Student: The target is an anti-sigma-factor antagonist from Desulfonatronovibrionaceae: MQGEENQLVLKIDQNIVSANAKEIKEKLKESIPQESGTLVVDLGQVDQVDSIGVGVLIATFNSLKKEGKGFKLVNVDDNLYNLFQVMRLNKHFEIEGKN

The starting nanobody, numbered sequentially, is: EVQLLESGGGEVQPGGSLRLSCAASGFTFSYYHMSWYRQAPGKQREWVSTIFMGGFTDYAESVKGRFTISRDNAKNTLYLQMSSLRAEDTAVYYCAAYILYPSRISPGDTDVKEYWGQGTLVTVKP

Tutor: All structures and binding outcomes here are computed, and none has been tested experimentally.

Student: What does F52I, in the binder's CDR2, do in the first round?

Tutor: It is predicted to weaken binding, so the starting design remains the template, our best so far. Neither version has a reliable placement on the target, so contacts cannot explain the difference.

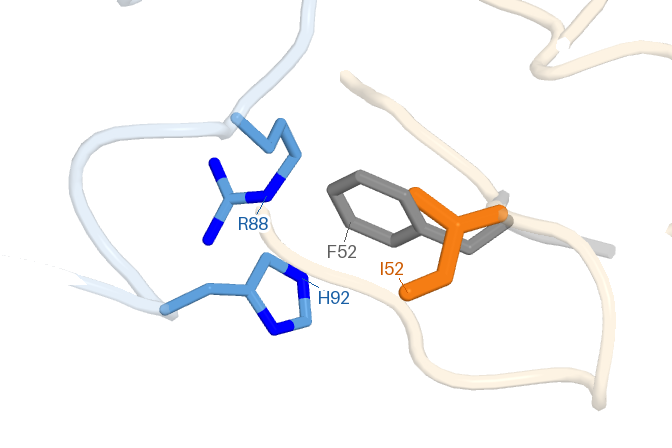
F52I near target R88 and H92, with the old binder overlaid on the new pose, the old side chain gray, the new orange and target residues blue. The close-ups each come from a single predicted structure, whose polar contacts are dashed; the text counts only contacts that most of the models share.

Student: What about I99G+G108R in CDR3?

Tutor: Predicted affinity is much higher, and this becomes the template. The binder now has a credible pose, with G99 grazing target S51 and R108 forming a salt bridge with target D47. Removing bulk and pairing opposite charges could both help, but this round cannot separate them.

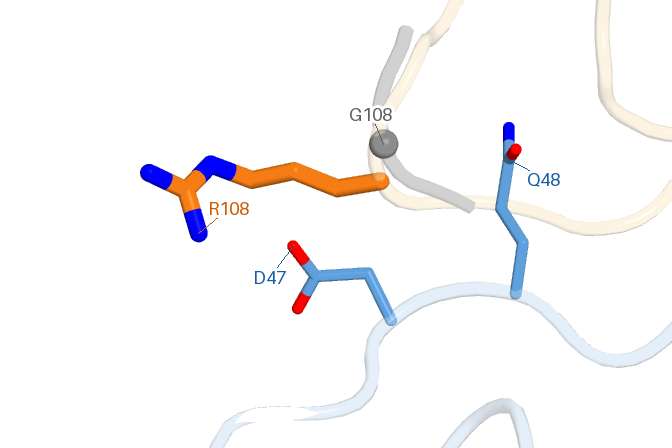
G108R beside target D47 and Q48.

Student: And D109R, next along that loop?

Tutor: It is predicted to strengthen binding and is kept. Arginine retains the backbone hydrogen bond to target Q48 and rests against target N79, where aspartate made a hydrogen bond. Binder P102, T110 and V112 gain contacts with target Q48, N79 and L83, respectively. A positive charge may better suit a site containing target D47 and D77.

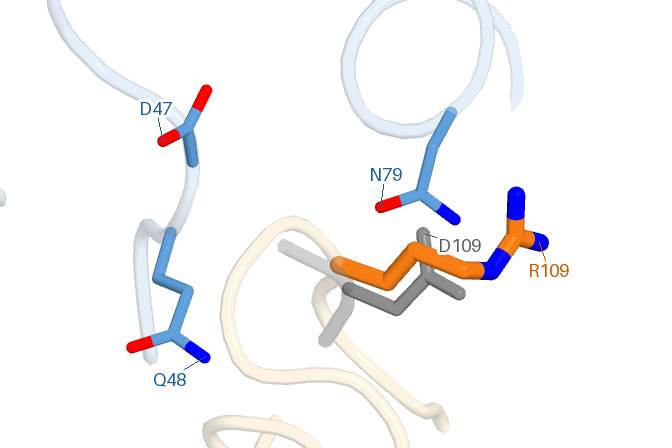
D109R with target D47, Q48 and N79.

Student: How does L100D in CDR3 fare?

Tutor: It comes out far behind in the prediction. Leucine lies against target D50, L83 and M87 while its backbone hydrogen-bonds to target S51. With aspartate, no dependable pose emerges. Burying a negative charge beside an acid and hydrophobic side chains is probably costly.

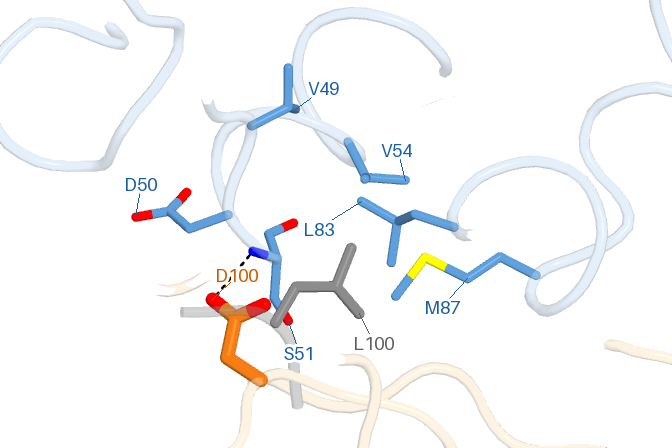
L100D among target D50, S51, L83 and M87.

Student: What happens with Y31I+F56Y, in CDR1 and CDR2?

Tutor: Predicted affinity is much lower. Binder position 31 keeps touching target I52 but loses its packing and hydrogen bonds with target S51. Position 56 still meets target I58 and F61, exchanging H92 for N62. The loss at S51 is a plausible cause, though either change could contribute.

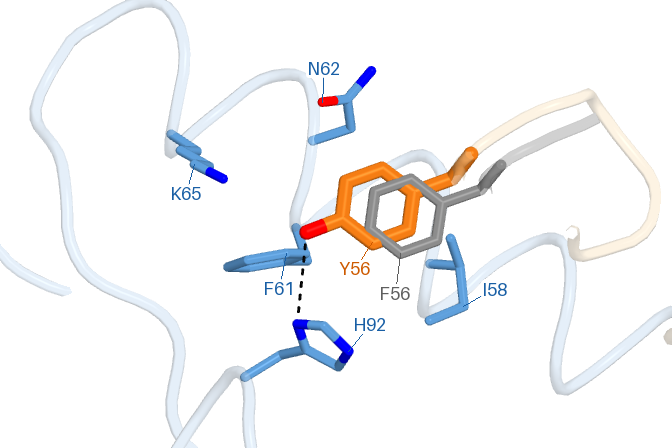
F56Y near target I58, F61, N62 and H92.

Student: And G99Y in CDR3?

Tutor: It is predicted to impair binding, so glycine stays. Tyrosine presses against target S51, which glycine only grazes, and binder H33 gains a hydrogen bond there. However, binder Y31 loses its hold on S51. A large side chain at 99 may displace a more useful neighbor.

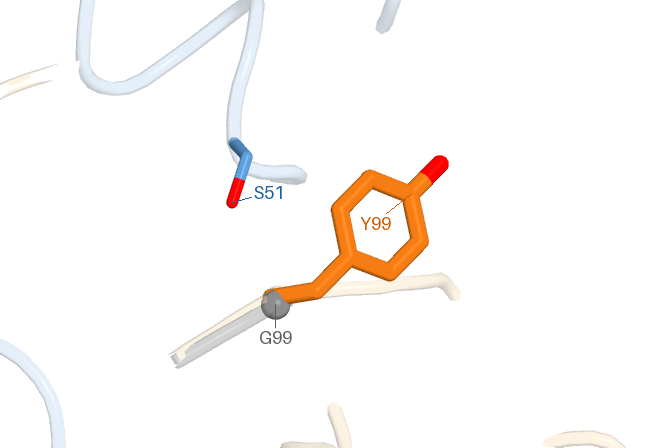
G99Y beside target S51.

Student: What about P102H+S103Q, also in CDR3?

Tutor: Predicted affinity is far lower. Binder P102 sits against target Q48 and D50, and S103 just brushes Q48, whereas the variant cannot be placed reliably. Proline's rigidity may help shape the loop, but its effect is not isolated here.

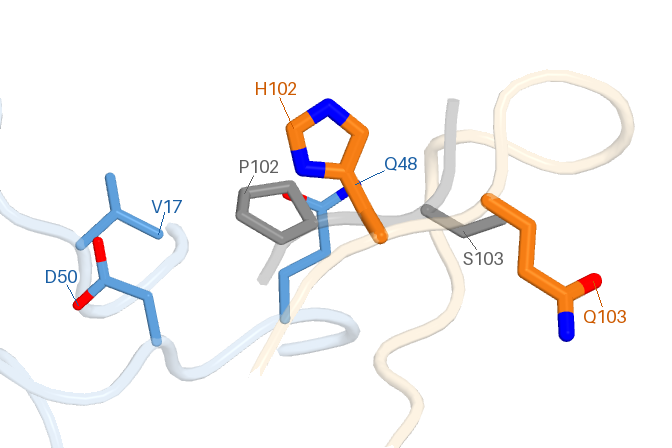
P102H+S103Q near target V17, Q48 and D50.

Student: What does M53V+F56V do in CDR2?

Tutor: The pair comes out ahead in the prediction and joins the template. M53 leans on target S51 and I52, whereas V53 hardly reaches them. V56 keeps target I58 but trades F61 and H92 for A59 and N62. Smaller hydrophobic side chains may fit this helical surface better, though neither change earns the credit alone.

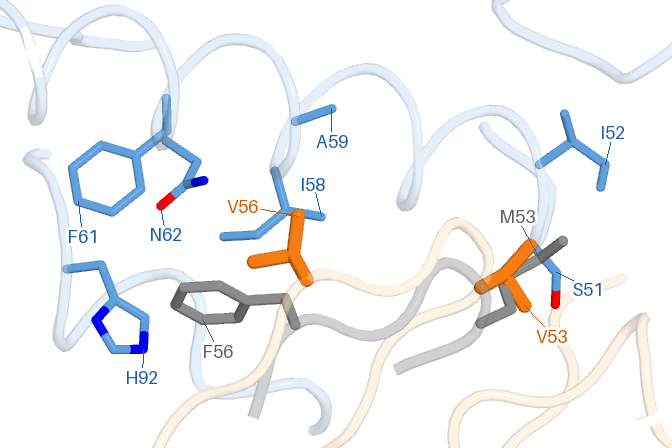
M53V+F56V with target S51, I52, I58, A59 and N62.

Student: How does Y31I+H33I in CDR1 compare?

Tutor: It is predicted to weaken binding greatly. I31 keeps a backbone hydrogen bond to target S51 but loses tyrosine's packing against S51 and I52. I33 still touches target S51, V54 and M87, yet cannot make histidine's hydrogen bond to the S51 backbone. Binder L100 also loses a bond there, suggesting that the whole network loosens.

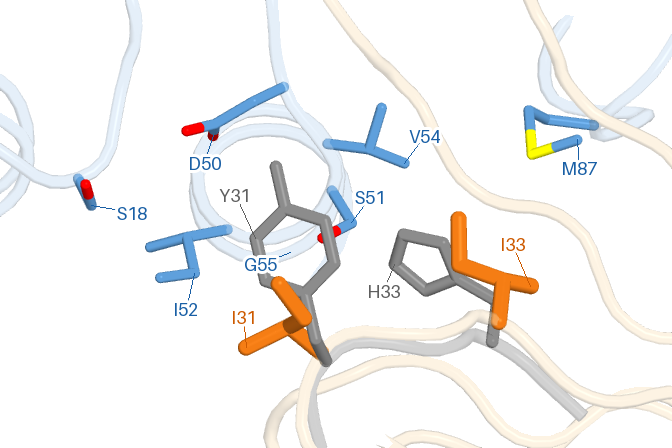
Y31I+H33I around target S51, I52, V54 and M87.

Student: And L100Q+R109H in CDR3?

Tutor: That pair falls far behind in the prediction. Q100 hydrogen-bonds to target V49 and S51 but gives up leucine's contact with M87 and its backbone bonds to S51. H109 stays against target N79 and loses the bond to Q48. Binder Y31 also lets go of target S51 and I52. The new polar contacts apparently cannot repay these losses.

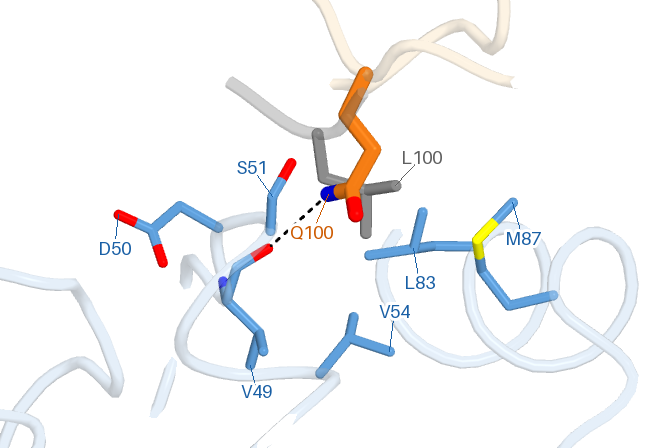
L100Q among target V49, D50, S51, L83 and M87.

Student: What comes of Y98F+T110Q in the same loop?

Tutor: Predicted affinity is lower. F98 meets target V86 and M87 just as tyrosine does. Q110 reaches the backbone of target D47, replacing threonine's hydrogen bonds to V49 and N79, and binder V112 leaves target L83. The rearrangement at 110 may be responsible, though the missing tyrosine hydroxyl could matter too.

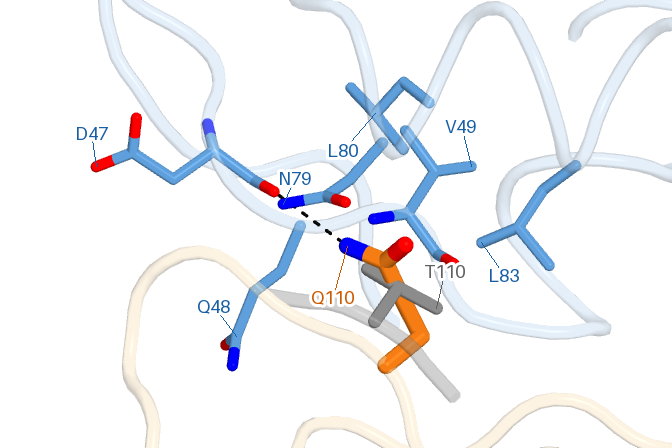
T110Q with target D47, Q48, V49, N79 and L83.

Student: What about V56D+P102A, in CDR2 and CDR3?

Tutor: Together they are predicted to impair binding. D56 hydrogen-bonds to target N62 but loses A59, while A102 keeps target Q48 and loses D50. Binder L100 also slips off target M87. Reduced packing and a charge beside hydrophobic target I58 are both possible causes.

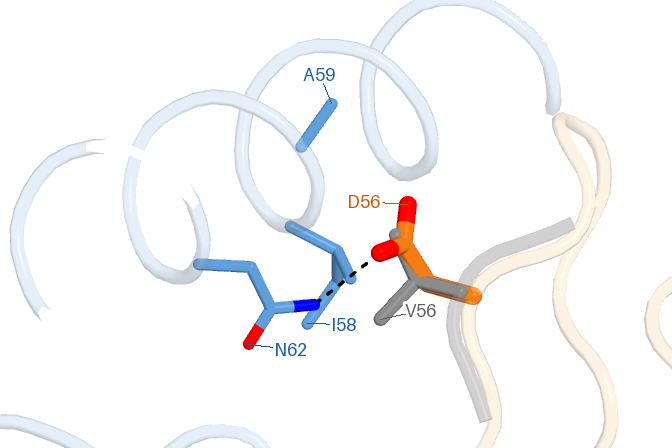
V56D beside target I58, A59 and N62.

Student: And H33I+R108G, in CDR1 and CDR3?

Tutor: This variant comes out behind in the prediction. Isoleucine again preserves histidine's packing without its hydrogen bond to target S51. Glycine scarcely reaches target D47, where arginine rests. Either loss could account for the result.

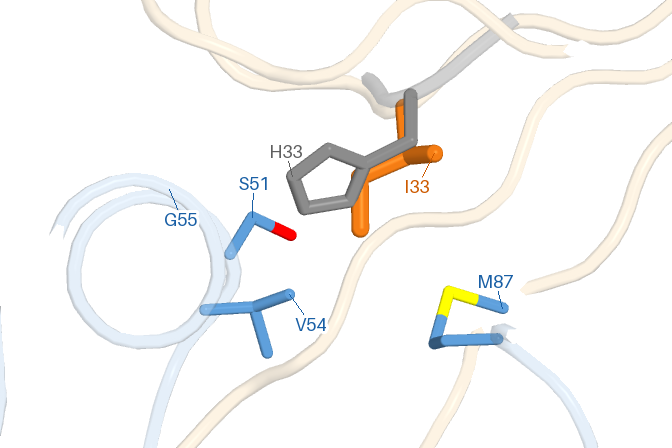
H33I near target S51, V54, G55 and M87.

Student: What does V53L in CDR2 do?

Tutor: Predicted affinity is about the same, so the template keeps valine. Leucine makes fuller contact with target S51 and I52, and binder R108 regains its salt bridge to target D47. Extra contacts do not automatically make a better design.

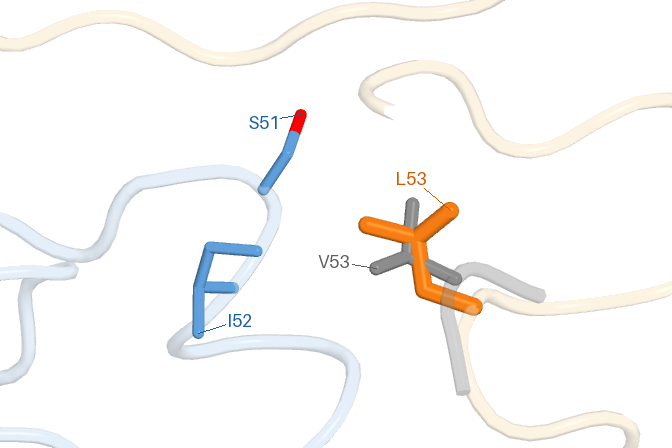
V53L beside target S51 and I52.

Student: How about Y31I+T110I, in CDR1 and CDR3?

Tutor: It is predicted to impair binding severely. I31 holds on to target I52 but loses S51. I110 lies against target Q48, L80 and L83 without threonine's hydrogen bonds to V49 and N79. Hydrophobic contact seems a poor substitute for those bonds, although the two changes are not separated.

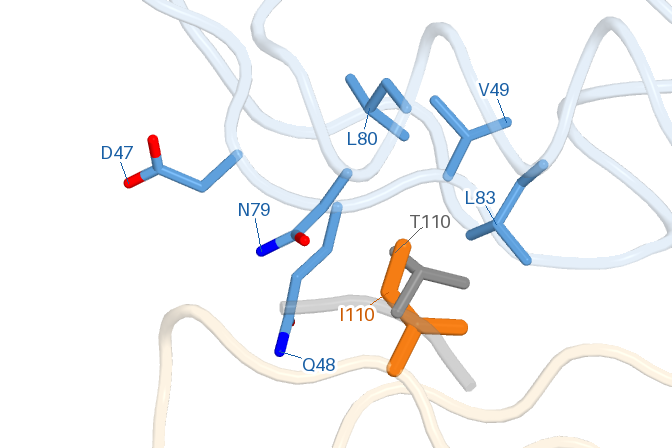
T110I among target Q48, V49, N79, L80 and L83.

Student: And Y31L on its own?

Tutor: Predicted affinity is lower. Leucine retains the backbone hydrogen bond to target S51 and the contact with I52, but no longer packs against S51. This single change suggests that tyrosine's broad ring covers that spot better than a branched side chain.

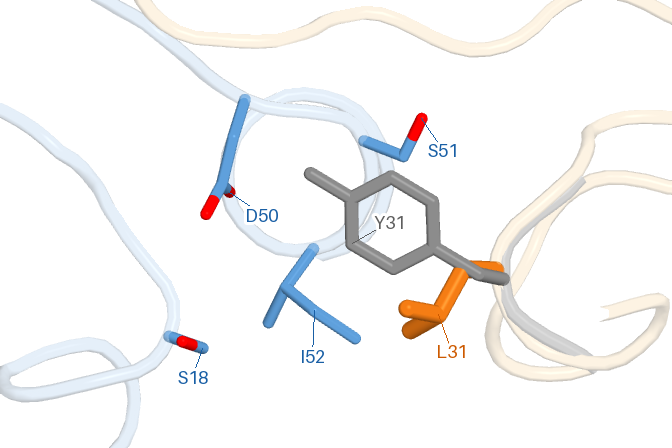
Y31L near target S18, D50, S51 and I52.

Student: What happens with V53S+L100N, in CDR2 and CDR3?

Tutor: The prediction puts it far behind. Serine, like valine, only skims the target. N100 adds hydrogen bonds to target V49 and S51, but binder T110 loses its bond to V49, and binder F52 and V112 lose target M87 and L83, respectively. A polar group at 100 may pay too much for shedding water, though serine could contribute.

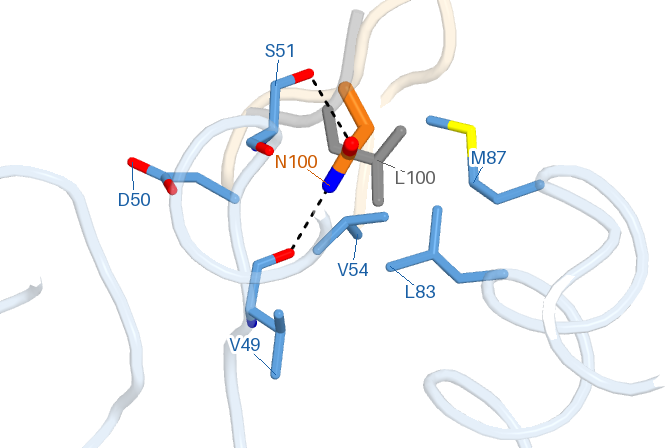
L100N among target V49, D50, S51, L83 and M87.

Student: What about Y98D in CDR3?

Tutor: It is predicted to weaken binding sharply. Tyrosine covers target V86 and M87, and with aspartate there is no trustworthy pose. A short, charged side chain probably cannot serve that hydrophobic patch.

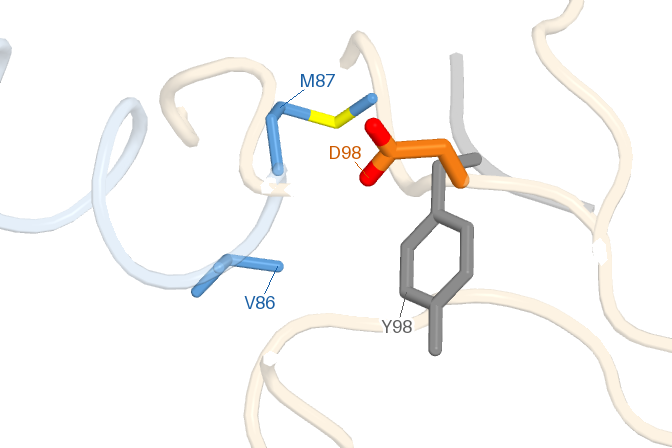
Y98D near target V86 and M87, with the variant overlaid on the earlier design's pose.

Student: Which design is best overall?

Tutor: The template carrying M53V+F56V+I99G+G108R+D109R, whose predicted affinity is far higher than the start's: EVQLLESGGGEVQPGGSLRLSCAASGFTFSYYHMSWYRQAPGKQREWVSTIFVGGVTDYAESVKGRFTISRDNAKNTLYLQMSSLRAEDTAVYYCAAYGLYPSRISPRRTDVKEYWGQGTLVTVKP

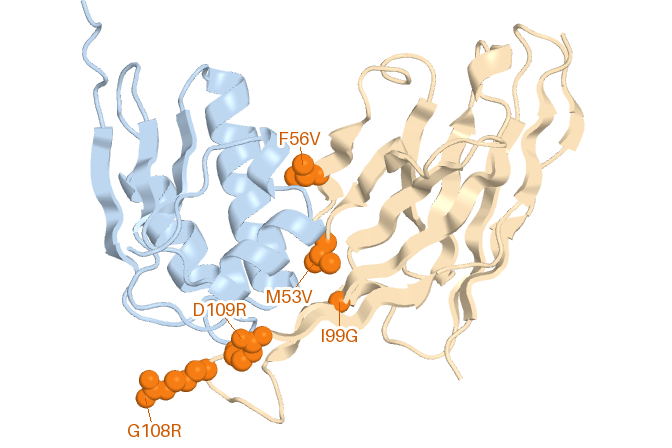
The final complex, with the target pale blue, the binder pale orange and side chains that differ from the start as orange spheres.

Student: So what does this target want from a binder?

Tutor: The predictions favor hydrophobic cover over target V86 and M87, with an aromatic ring at binder position 98 and leucine at 100. Around target S51, they favor binder Y31 and H33, which combine packing with hydrogen bonds, and glycine at 99, which probably leaves them room.

In CDR2, they prefer F52 and a small hydrophobic residue at 56 against target I58, while 53 accepts valine or leucine. Along CDR3, they favor P102 against target Q48 and D50, arginines at 108 and 109 near target D47 and N79, and T110 bonding to target V49 and N79. Several of these preferences rest on paired changes.

The predictions argue against aspartate at binder 98, charged or polar side chains at 100, bulk at 99 and aliphatic replacements for Y31, even when such changes add contacts elsewhere.